The binder covered a broad, mostly helical face of histone H2A from Nephilidae spiders, where aliphatic and aromatic side chains lay among scattered charges, with a short loop at one edge.

Target sequence: MPGKTKKKLSKYEKYLRHKNIAIDWVRNNLKEIIKGDVDHETALYMASVLDYAIAEVVEVSNEIANARHSPSGVIEVEDIKATLDLDLELHQLFETCMIIYEMWRYYDSM

The starting design was a 65-residue minibinder, two helices joined by a loop: MIKLKITPEQAEEAAKAAEEKQKDKIKFLREDMGVDNGVSKEAEDEVIKHIQPVLVVLTGLLLAS

Every structure and change in binding described here was computed, and none was measured. Each variant was built on the best design so far, the incumbent, and compared with it.

The P53I variant was predicted to bind more strongly, and it became the incumbent. In the binder's second helix, Pro53 had rested on the target's Met98; isoleucine kept that contact and added Cys97. The gain may have come from fuller hydrophobic packing, and from restoring the backbone amide hydrogen that proline lacks.

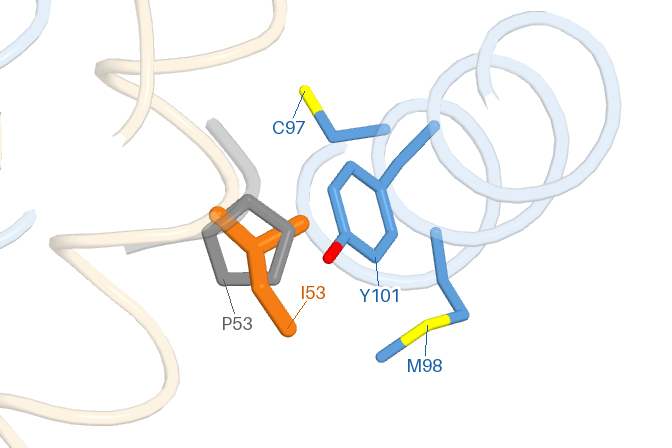
P53I beside the target's Cys97, Met98 and Tyr101, with the old side chain gray, the new one orange and target residues blue. Only one of the repeated predictions is pictured each time, with dashes for its possible hydrogen bonds; a bond that most other predictions lack is treated as absent in the text.

Under the A11V variant, interaction with the target was predicted to be disfavoured. Ala11, in the binder's first helix, had sat against the target's Trp104. Valine met the target's Ile33 instead, and the pose shifted, costing the helix contacts with the target's Trp25. The branched side chain was perhaps too bulky for alanine's place.

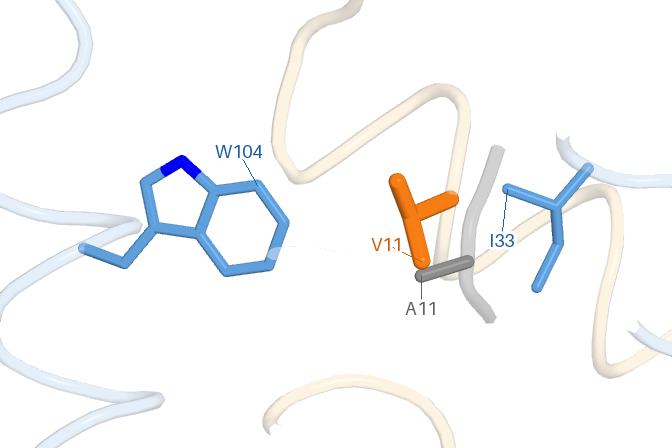
A11V with the target's Ile33 and Trp104.

With the incumbent as the baseline, K25G lowered predicted affinity. The binder's Lys25, further along the first helix, had leaned on the target's Ile54 and formed a salt bridge with its Asp51. Glycine made no lasting contact, and its flexibility may also have weakened the helix.

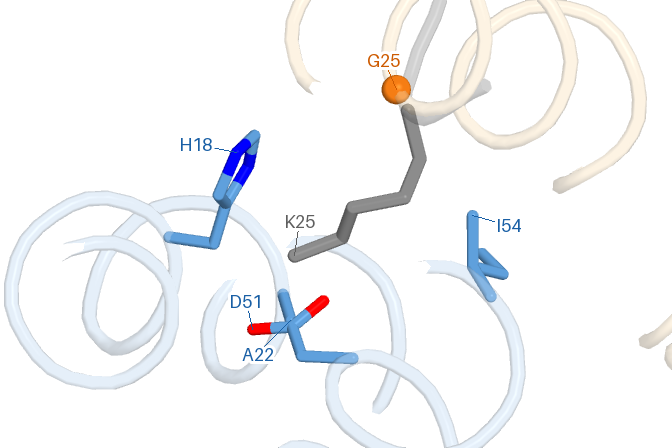
K25G with the target's His18, Ala22, Asp51 and Ile54.

On the next prediction, L4Y made binding weaker. Leu4, in the binder's N-terminal tail, had lain against the target's Trp104, and tyrosine added a hydrogen bond to that contact. However, the first helix lost contacts with the target's Trp104 and Trp25, so fitting the ring may have cost more than the bond returned.

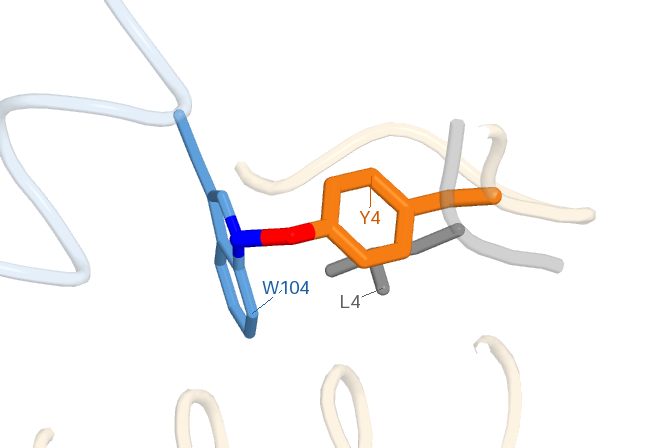
L4Y with the target's Trp104.

The variant combining E46W and L55S, both in the second helix, was expected to bind less strongly. Trp46 kept the glutamate's contacts with the target's Val77 and Ile80 and added Leu84. Ser55 still touched the target's Leu50, but lost the leucine's reach to Trp25. A small polar residue would seem a poor match for those greasy partners, but the two effects could not be separated.

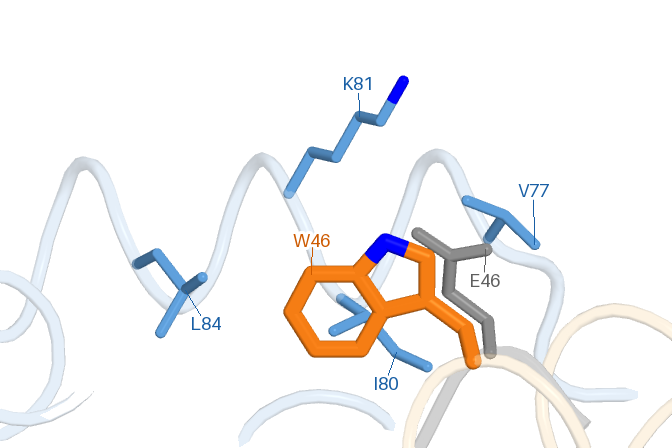
E46W with the target's Val77, Ile80, Lys81 and Leu84.

Under K25Y, the modelled interaction was strongly favoured, and this variant took over as incumbent. Tyrosine replaced the lysine's salt bridge to the target's Asp51 with a hydrogen bond, kept Ile54, and spread onto Ala22 and Trp25. Together with the glycine result, this suggested that the site rewarded a large side chain with a polar tip and needed no positive charge.

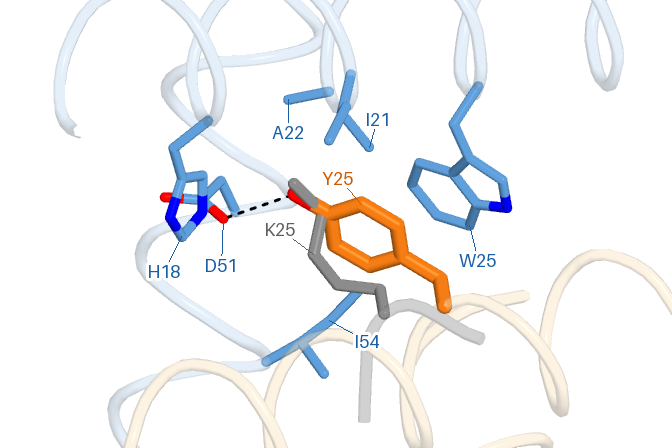
K25Y among the target's His18, Ile21, Ala22, Trp25, Asp51 and Ile54.

Compared with that incumbent, D36Q sharply lowered predicted affinity. Asp36, in the binder's connecting loop, had hydrogen-bonded to the target's Asn62. Glutamine found no stable partner, and the binder's neighbouring Asn37 also lost its bonds to Asn62. The longer, neutral side chain seemed to upset a closely fitted polar network.

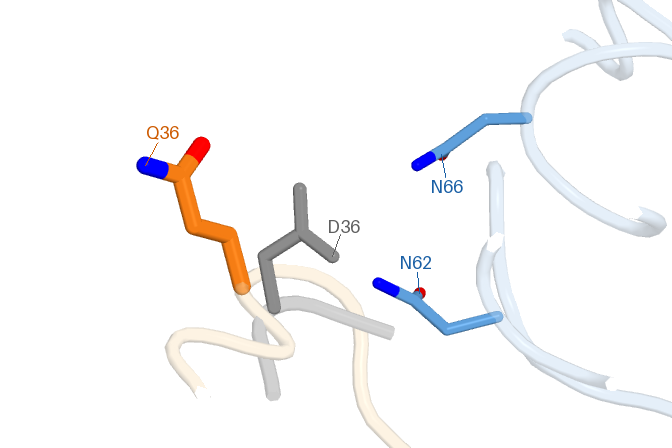
D36Q with the target's Asn62 and Asn66.

P8K was predicted to make binding much weaker. At the start of the binder's first helix, Pro8 had nestled against the target's Tyr101, Trp104, Arg105 and Asp108. Lysine kept the aromatic contacts and gained a backbone hydrogen bond to Asp108, but brought its positive charge close to Arg105. Repulsion may have contributed in this pose, along with several contacts lost by the binder's tail.

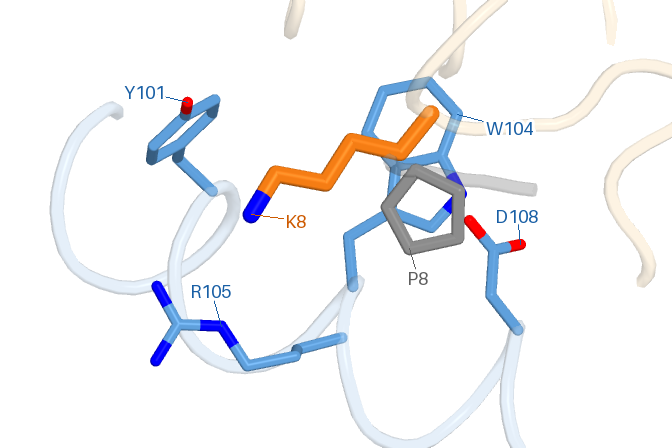
P8K with the target's Tyr101, Trp104, Arg105 and Asp108.

The I53L variant was predicted to bind less strongly. In the second helix, leucine touched the same target residues as isoleucine: Cys97, Met98 and Tyr101. Contacts shifted elsewhere, but the local ones did not explain the preference between the isomers.

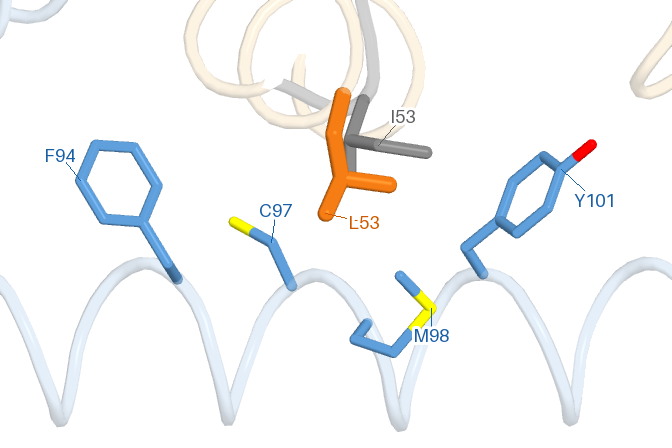
I53L with the target's Phe94, Cys97, Met98 and Tyr101.

Under the L63I variant, the computed interaction was disfavoured. Near the end of the binder's second helix, both leucine and isoleucine lay against the target's Ile34. A few distant contacts came and went, leaving no clear cause.

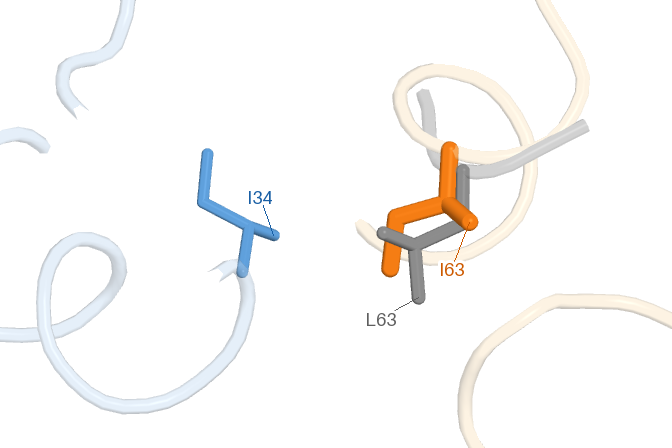
L63I with the target's Ile34.

Relative to the incumbent, L4K and P8K together greatly lowered predicted affinity. The binder's Leu4 and Pro8 had both packed against the target's Trp104, whereas neither lysine held on to the target, and other tail contacts went too. Two flexible, charged side chains may have been poor cover for this aromatic patch. P8K had already fared badly alone, so the share due to L4K was unclear.

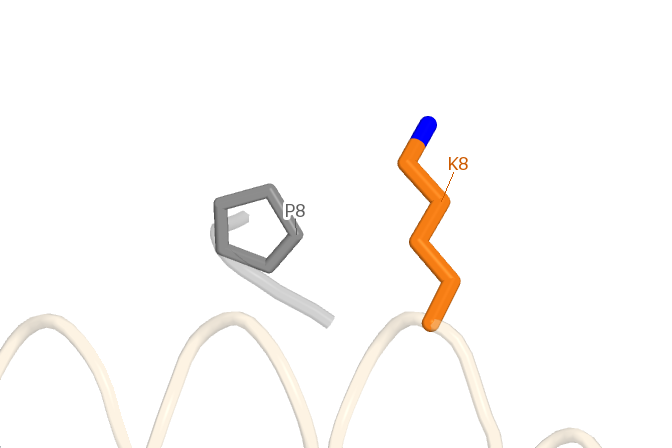
P8K, with the old binder laid onto the new pose and no target residue near enough to draw.

According to the model, L29M made binding weaker. Leu29, in the binder's first helix, had covered the target's Ile54 and Ala55; methionine kept both and reached His18. The contacts did not account for the loss, although ordering a more flexible side chain could have carried a cost.

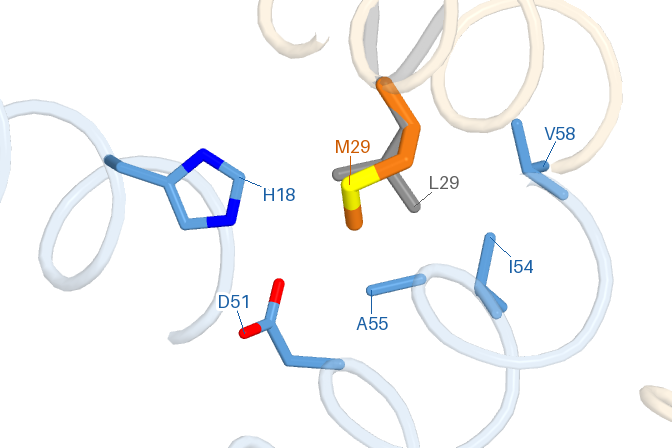
L29M with the target's His18, Asp51, Ile54, Ala55 and Val58.

The variant pairing A43R with L55H was expected to bind far less strongly, and no reliable pose emerged. In the incumbent's second helix, Ala43 had tucked against the target's Ile75, Glu76 and Ile80, while Leu55 met its Asn29 and Leu50. A long, charged arginine might have crowded the first site, and a polar histidine might have mismatched the second, but neither could be blamed individually.

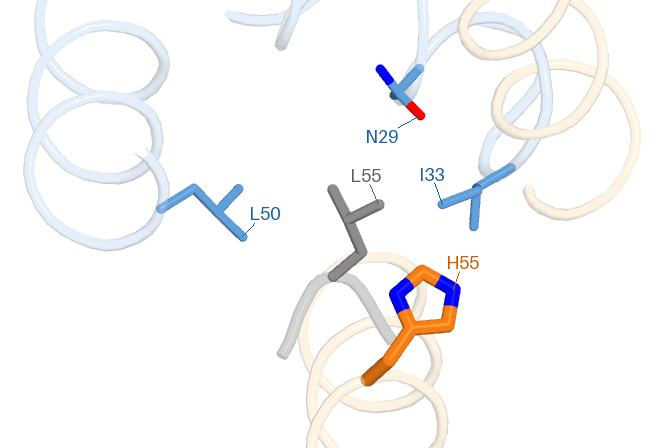
L55H, with the variant laid onto the earlier design's pose, beside the target's Asn29, Ile33 and Leu50.

Under A11G, interaction with the target was predicted to be heavily disfavoured. Without its methyl group, position 11 of the binder lost its hold on the target's Trp104, and the tail lost contacts with the target's Asp108. Since valine had also fallen short, alanine seemed to offer the best fit of the three, as well as the strongest tendency to form a helix.

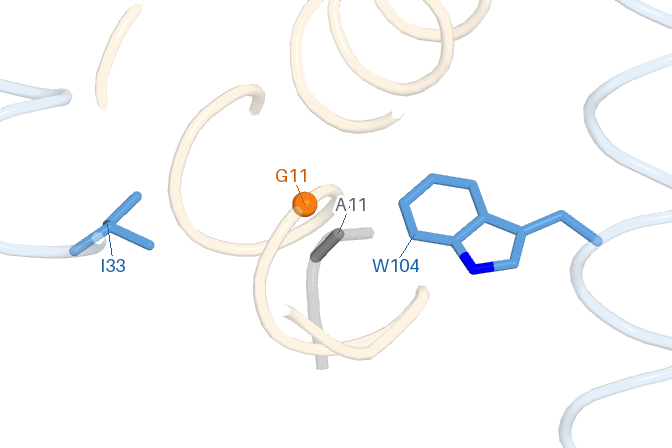
A11G with the target's Ile33 and Trp104.

With the incumbent as the baseline, P8K and K21Y together raised predicted affinity, and both were carried forward. Lys21, in the binder's first helix, had touched the target's Trp25 and Asn28 and formed a salt bridge with Glu32. Tyr21 instead lay against the target's Ala22, Trp25, Leu50 and Ile54 and hydrogen-bonded to Asp51, much as the binder's Tyr25 had done. Lys8 gave up the proline's broad contacts and only grazed the target's Trp104. Given that P8K alone had been costly, the tyrosine was the likelier source of the gain, though it was never tried by itself.

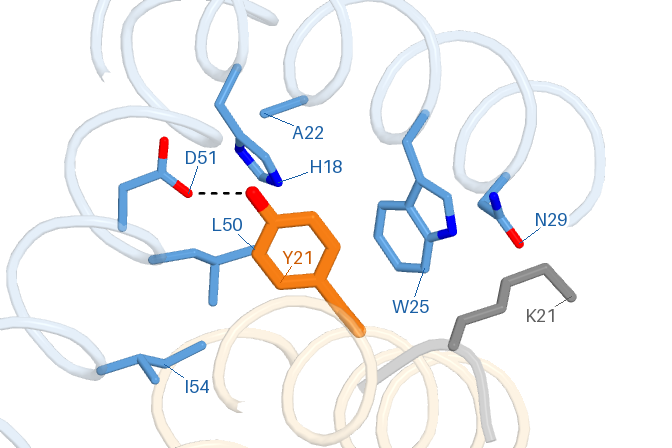
K21Y among the target's His18, Ala22, Trp25, Asn29, Leu50, Asp51 and Ile54.

On the prediction for M33L with L58F, binding became weaker. In the binder's loop, Leu33 kept the methionine's contacts with the target's Lys11 and Tyr15 and added Lys14. In the second helix, Phe58 kept the target's Met46 and Val49 and added Tyr45, Leu93 and Cys97. The binder's Leu29 and Leu62 each lost a partner, but the contacts did not reveal which mutation was responsible.

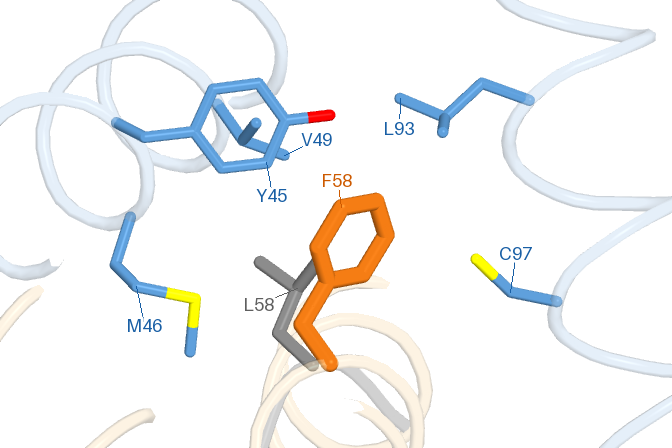
L58F with the target's Tyr45, Met46, Val49, Leu93 and Cys97.

The best design overall carried P8K, K21Y, K25Y and P53I. It was predicted to bind far better than the start, with a confidently modelled interface.

Final sequence: MIKLKITKEQAEEAAKAAEEYQKDYIKFLREDMGVDNGVSKEAEDEVIKHIQIVLVVLTGLLLAS

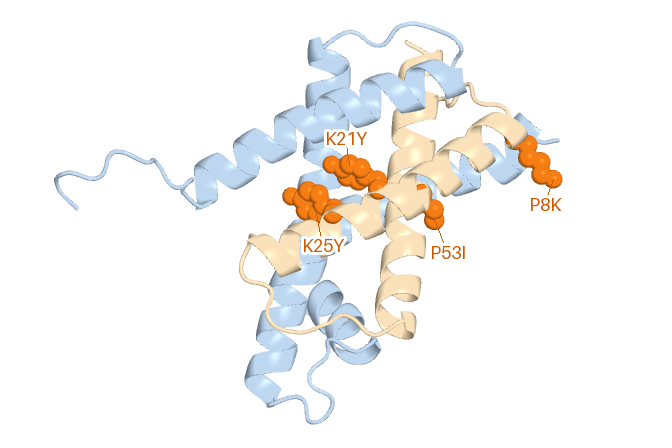
The final complex, with the target pale blue, the binder pale orange and the side chains that differ from the start as orange spheres.

For this target, the predictions favoured large aromatic side chains with polar tips on the binder's first helix: tyrosine at 25, and probably at 21, over the patch formed by the target's Trp25, Asp51 and Ile54. They favoured a hydrophobic face on the second helix, with isoleucine at 53 against the target's Cys97, Met98 and Tyr101. Leucine fared best at binder positions 4, 29 and 63, and probably deserved keeping at 55. Beside the target's Trp104, they preferred a small alanine at binder position 11. In the loop, they favoured the short Asp36, which joined Asn37 in hydrogen-bonding to the target's Asn62 and Asn66.

The predictions argued against glycine at binder positions 11 and 25, glutamine at 36, and lysine at 8 as a lone mutation. They also warned against choosing a side chain only because it reached more of the target, since several variants did just that and were still predicted to bind less well.